User: How can a small helical protein grip a surface where aromatic rings and prolines lie among charged side chains? The target is an ImmA/IrrE family metallo-endopeptidase from Actinomyces, possibly just one domain of it, and the binder is a 78-residue minibinder.

Target sequence: MPRPTLDALLSHCEAQGVAVTWAPLPAGWEGAWHRRRRTIYLDPCLADWQAVPVLLHEMTHAHLDHDGHQGPAVERRIDEAVARTLLDHHQVARAEAAVGHHLGALAAELDVPVWVIEAWHRTLRAGRHMEGLRQVPPPA

Starting binder: SWIDRALAILRRASRSSSVEEIRIAVEIVEIMIQRNGGERRRASRASREELERLLRELRRRLRDNDDDDDDEAAEAAA

Predicted complex (target, then binder):
Amino acid sequence: MPRPTLDALLSHCEAQGVAVTWAPLPAGWEGAWHRRRRTIYLDPCLADWQAVPVLLHEMTHAHLDHDGHQGPAVERRIDEAVARTLLDHHQVARAEAAVGHHLGALAAELDVPVWVIEAWHRTLRAGRHMEGLRQVPPPA
Amino acid sequence: SWIDRALAILRRASRSSSVEEIRIAVEIVEIMIQRNGGERRRASRASREELERLLRELRRRLRDNDDDDDDEAAEAAA
Repeated sequence: MPRPTLDALLSHCEAQGVAVTWAPLPAGWEGAWHRRRRTIYLDPCLADWQAVPVLLHEMTHAHLDHDGHQGPAVERRIDEAVARTLLDHHQVARAEAAVGHHLGALAAELDVPVWVIEAWHRTLRAGRHMEGLRQVPPPA
Repeated sequence: SWIDRALAILRRASRSSSVEEIRIAVEIVEIMIQRNGGERRRASRASREELERLLRELRRRLRDNDDDDDDEAAEAAA
């Protein structure tokens, strides 16, 4: 299964000149990106399986060179990209068949936070509604 | 409320002897300010002014420490 590991993501950050530091964050925050310092902060209480989606989210801010708050639409699109990295249609279909559609049960079955499942569902809707509208080929 | 949390972070950092702890705290509060910019104007003036004073003080301490490290290296060469 090609899901990226925490170690692989940390190595990628290092190669891009992005520091990753574990530090206590305000209540409700799991990660943060500081553009001037080129540093991602992660909540030290996250288990590795929780940290991977959070780090991918913050790495997206770093890749796009975001500075400060980006607003809900941008945040949702980042979460959707994270979900597409971590999940595929077959994994999700098998999990739904096994445990039903309750978000907590799916999150446990798929070993991702609930917000990843929510973002996945939004991606399916966006793909269905945007089918044939826009294609962005990856760079060669 | 976010200002109260930011003040708590900076007050704890101001009591620390660790330059790294102070640096992290300042950086986290800078992110908090950027994320909550619109709500900043609803907070009490006194709380906002205190936040700004603590940030100035801690930033100055970080600058002073960086300059002292450079001076110590030059002094060791003498």

Expert: The binder must cover greasy patches while finding partners for the polar groups it buries. Every structure and binding outcome here is predicted rather than measured. The starting design, which cannot be placed on the target with confidence, is the first template, meaning the best design so far against which each candidate is compared.

User: What does I31L do?

Expert: Computed binding goes up, and this candidate becomes the template. With Ile31 the binder has no reliable placement, whereas Leu31, on its second helix, settles against the target's Trp29, His34 and Tyr41. Leucine branches farther from the backbone, which may suit both the helix and this aromatic surface.

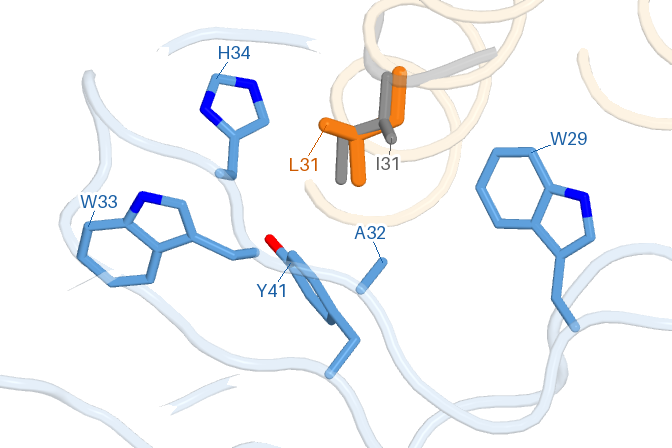
I31L is shown with the old side chain in gray, the new one in orange, and target residues including Trp29, His34 and Tyr41 in blue. Only one of the repeated predictions is pictured each time, with dashes for its possible hydrogen bonds; the discussion ignores those that don't recur across predictions.

User: And E30K, next door?

Expert: It is expected to hurt badly. The template's Glu30 hydrogen-bonds to the target's His34 and forms a salt bridge with its Arg36. Lysine reverses the charge, probably turning attraction into repulsion, and the binding mode becomes uncertain.

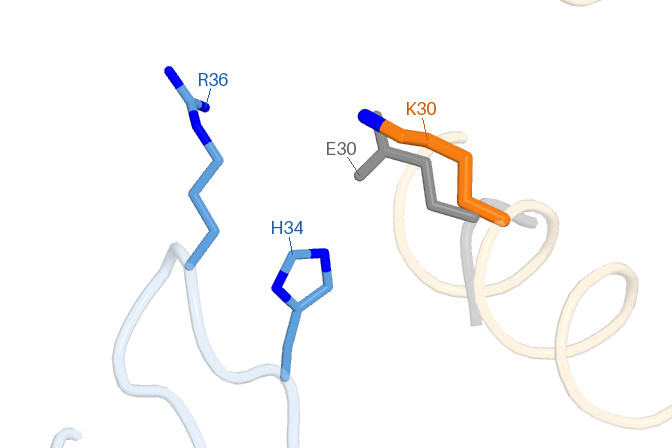
E30K is shown beside the target's His34 and Arg36.

User: How about I28Q?

Expert: Computed binding goes down sharply. The binder's Ile28 rests against Leu25 and Pro26 in a target loop, and with glutamine no convincing complex emerges. A polar amide is presumably a poor partner for those hydrocarbon side chains.

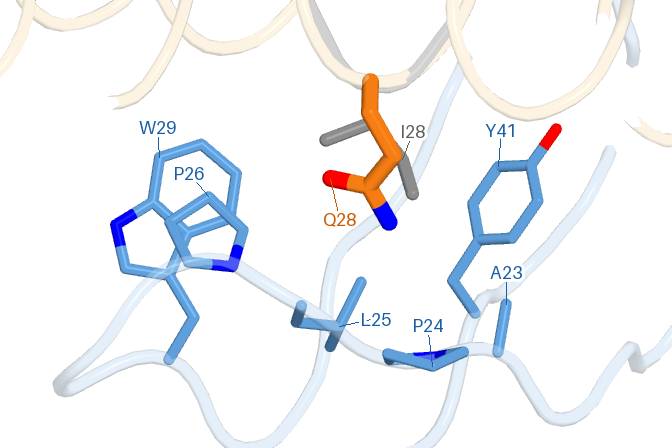
I28Q is overlaid on the earlier pose, near the target's Leu25, Pro26 and Tyr41.

User: What happens with E27G?

Expert: Computed binding goes up a great deal, making this the new template. The binder's Glu27 lies against the target's His34, Arg37 and Tyr41, with a salt bridge to the arginine and a hydrogen bond to the tyrosine. Gly27 only grazes them, but the binder's Glu30 now pairs with target Arg37 as well as Arg36. Removing bulk may let the helix seat better, outweighing both the lost bonds and a new approach of binder Arg59 to the similarly charged target Arg36.

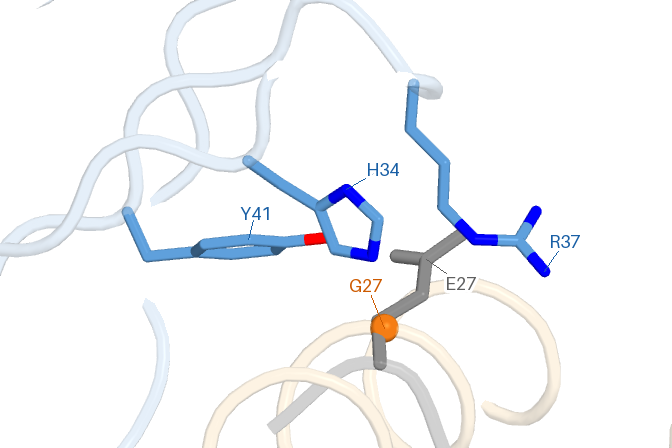
E27G is shown with the target's His34, Arg37 and Tyr41.

User: What about R23L+V26F+L31F?

Expert: Together they are expected to hurt greatly. In the template, Arg23 and Val26 merely brush the target's Arg37, while Leu31 nestles among its Trp29, Trp33, His34 and Tyr41. The candidate has no dependable pose. Crowding by the new rings is plausible, but this combination cannot assign the blame.

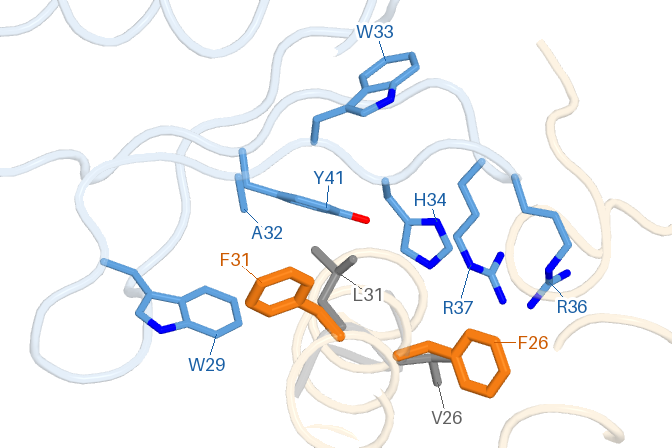
L31F and V26F are overlaid on the earlier pose, with target residues including Trp29, His34, Arg37 and Tyr41.

User: And I24M+E30R+R35A?

Expert: Computed binding goes far down, and the binder docks differently. The template's Ile24 touches target Thr21, its Glu30 engages His34 and both arginines, and its Arg35 leans on Trp29. In the candidate, Met24 meets target Ala8, Leu9 and His12, Ala35 meets target Ile78, and Arg30 finds no lasting partner. These contacts reflect relocation, so they say little about each substitution at the original site.

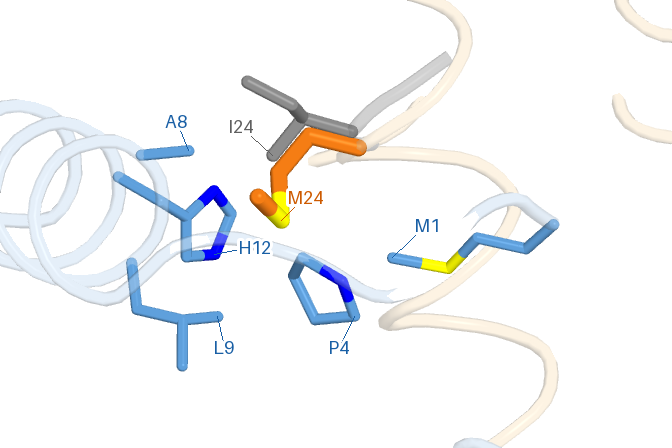
I24M is shown with the old binder laid onto the new pose, near the target's Ala8, Leu9 and His12.

User: What does V26M do?

Expert: It is expected to hurt. Both valine and methionine at this binder position only skim the target's Arg37, so the contacts do not explain the loss.

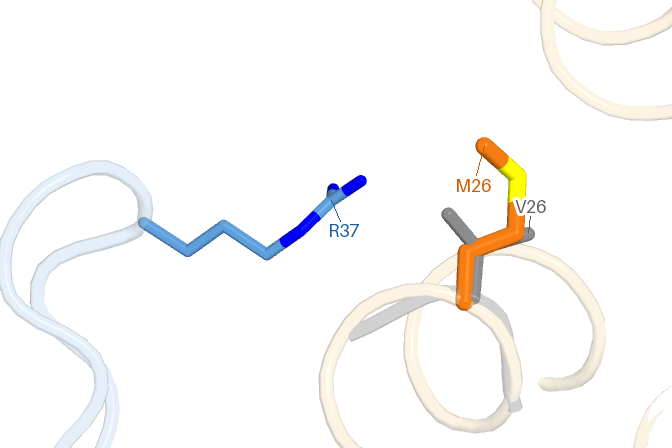
V26M is shown next to the target's Arg37.

User: What about E30R alone?

Expert: Computed binding goes down steeply. The binder gives up Glu30's hydrogen bond to target His34 and its salt bridges to Arg36 and Arg37, and can no longer be placed reliably. As with lysine, a positive charge facing those arginines is the likely trouble. This substitution could by itself account for the loss in the combination that contained it.

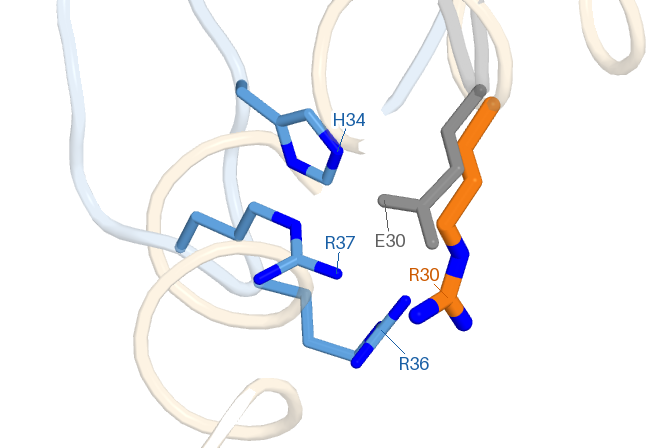
E30R is overlaid on the earlier pose, beside the target's His34, Arg36 and Arg37.

User: How does E21D fare?

Expert: Computed binding holds about steady, so the template stays. Neither acid at this position in the binder's second helix keeps contact with the target, and shortening it probably matters little to the interface.

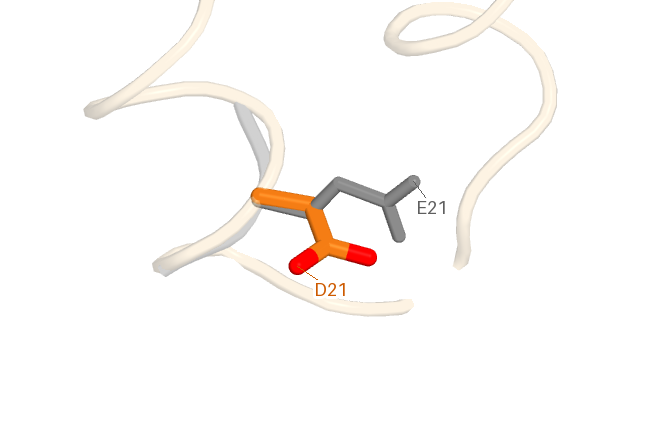
E21D is shown with no target residue close enough to draw.

User: And E30N?

Expert: This is expected to hurt severely, leaving the pose uncertain. Asparagine can form hydrogen bonds, but it is shorter than the binder's Glu30 and cannot make salt bridges to target Arg36 and Arg37. Avoiding repulsion therefore seems insufficient: the site appears to need glutamate's negative charge, its reach, or both.

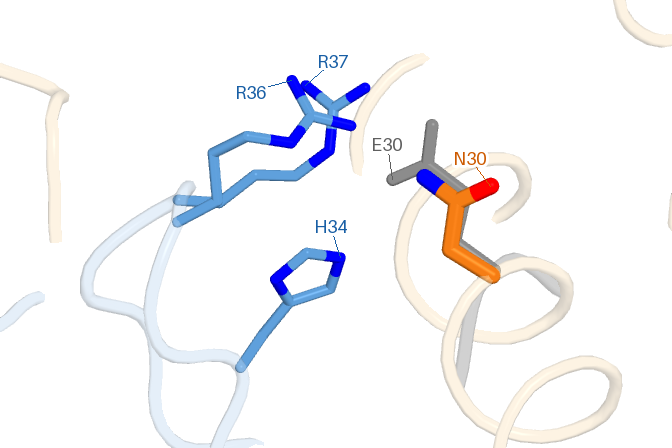
E30N is overlaid on the earlier pose, with the target's His34, Arg36 and Arg37.

User: What comes of R5S+G27S+Q34D?

Expert: Computed binding is essentially unchanged, and the template is kept. On the binder's first helix, Ser5 loses Arg5's contact with target Pro26 and Ala27. Ser27 sits more snugly than glycine against target His34 and Tyr41, hydrogen-bonding to Arg37 and Tyr41. Binder Asp34 still touches target Gly68, but trades Gln34's hydrogen bond to Asp67 for one to the His69 backbone.

Meanwhile, the binder's Glu30 loses its bridge to target Arg37, and its Leu31 slips away from Trp33 and Tyr41. Gains and losses may cancel, though the individual effects cannot be separated.

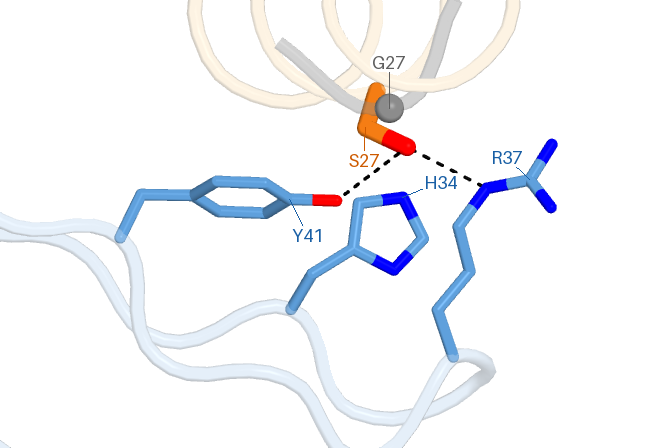
G27S is shown with the target's His34, Arg37 and Tyr41.

User: What about R35M?

Expert: Computed binding goes down by a wide margin. The binder's Arg35 lies along target Trp29, and methionine keeps that contact while adding His69, so the contacts alone give no explanation. One possibility is that arginine's charged tip interacts with the tryptophan ring in a way methionine cannot.

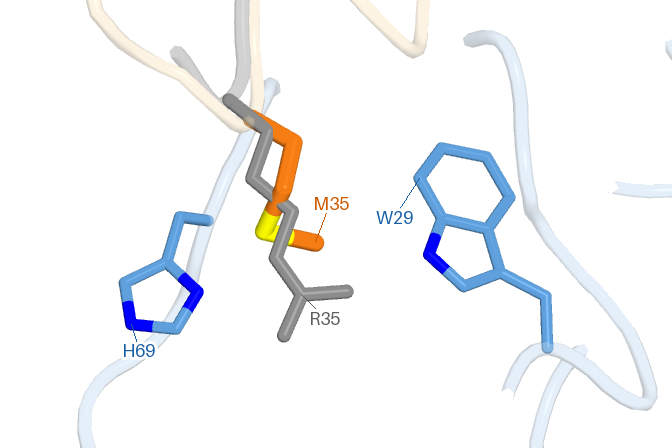
R35M is shown beside the target's Trp29 and His69.

User: And L31F on its own?

Expert: It is expected to hurt a lot. Where the binder's Leu31 fits among target Trp29, Trp33, His34 and Tyr41, phenylalanine yields no trustworthy complex. Its rigid ring may be the wrong size or shape, and could suffice to explain the earlier loss alongside R23L+V26F.

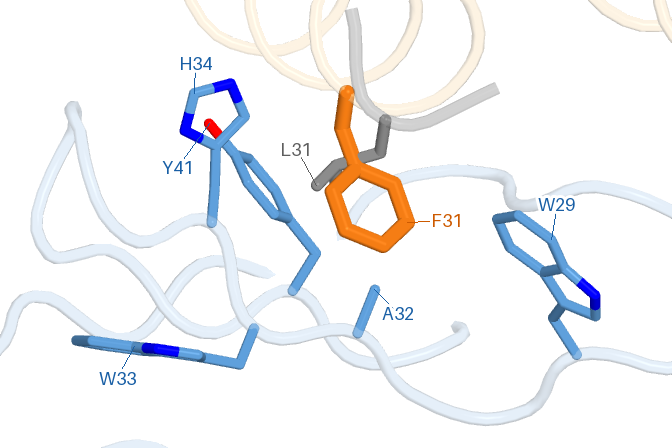
L31F is shown among target residues including Trp29, Trp33, His34 and Tyr41.

User: What does R5E+N36Y+D69V do?

Expert: Computed binding goes up, and all three substitutions enter the template. Binder Glu5 keeps Arg5's contact with target Pro26, and hydrogen-bonds to the backbone of Ala27, which the arginine simply rests against. Binder Asn36 has no regular partner, but Tyr36 both touches and hydrogen-bonds to target Trp29. Position 69, in the binder's third helix, makes no sustained contact either way. The new bonds are plausible contributors, but no single substitution can take the credit.

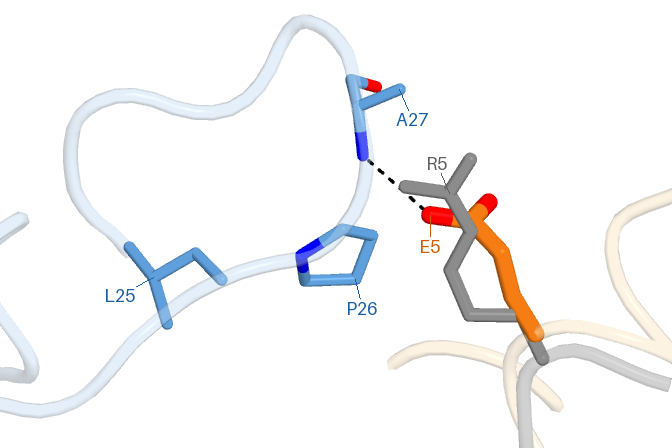
R5E is shown with the target's Leu25, Pro26 and Ala27.

User: How about L31H?

Expert: Computed binding goes down heavily, with no well-defined pose. Histidine puts a polar ring where the binder's Leu31 meets target Trp29, Trp33, His34 and Tyr41. Taken with isoleucine and phenylalanine, this suggests that the pocket selects for leucine's shape as well as its greasiness.

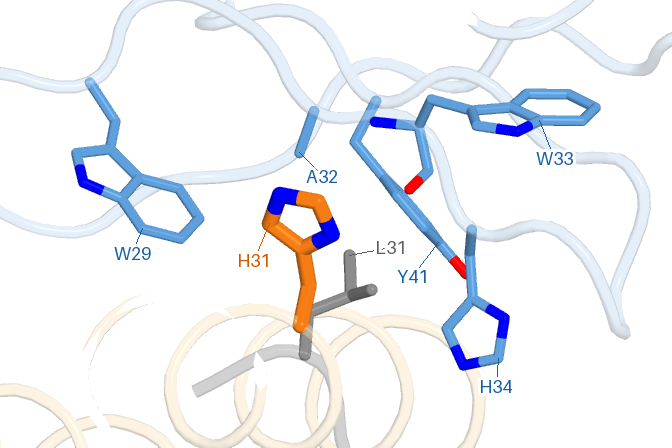
L31H is shown near target residues including Trp29, Trp33, His34 and Tyr41.

User: And I24T?

Expert: It is expected to make little difference, so the template stands. Threonine at binder position 24 preserves isoleucine's contacts with target Thr21 and Tyr41, perhaps because it branches in the same way.

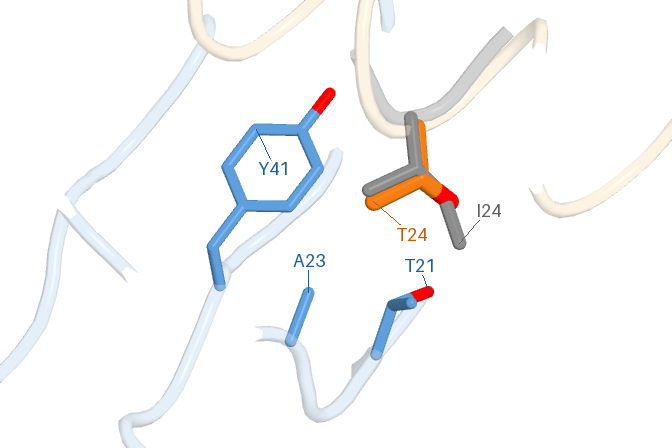
I24T is shown beside the target's Thr21, Ala23 and Tyr41.

User: Which design comes out best overall?

Expert: The one carrying R5E+E27G+L31L's parent change I31L+N36Y+D69V has a confidently modelled interface and far stronger predicted binding than the start.

Final binder: SWIDEALAILRRASRSSSVEEIRIAVGIVELMIQRYGGERRRASRASREELERLLRELRRRLRDNDDDVDDEAAEAAA

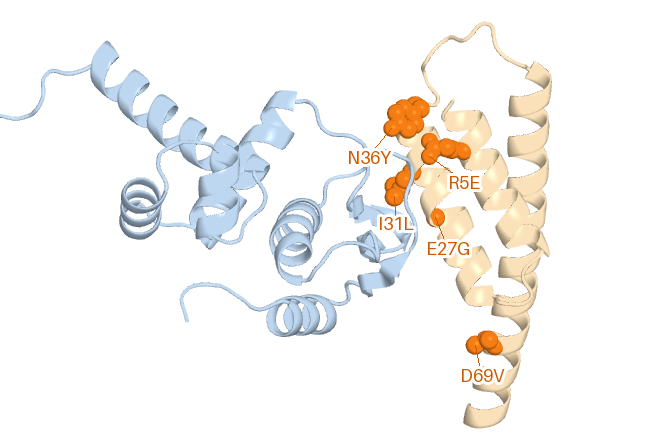
The final complex is shown with the target in pale blue, the binder in pale orange, and side chains that differ from the start as orange spheres.

User: So what does this target want from a binder?

Expert: The predictions favor an interface carried by the binder's second helix. Leu31 fills the aromatic pocket of target Trp29, Trp33, His34 and Tyr41, while hydrophobic Ile28 and Met32 cover the loop around target Pro26. Glu30 pairs with target Arg36 and Arg37, and position 27 does best small, as glycine or possibly serine.

Binder Arg35 lies against target Trp29 and, in the final model, hydrogen-bonds to His69, while binder Gln34 reaches target Asp67. Binder Glu5 and Tyr36 add hydrogen bonds, although their benefit is predicted only jointly with Val69. Binder positions 21 and 24 tolerate aspartate and threonine, respectively.

The predictions argue against a positive charge or asparagine at binder position 30, a ring or isoleucine at 31, glutamine at 28, glutamate at 27, and methionine at 26 or 35.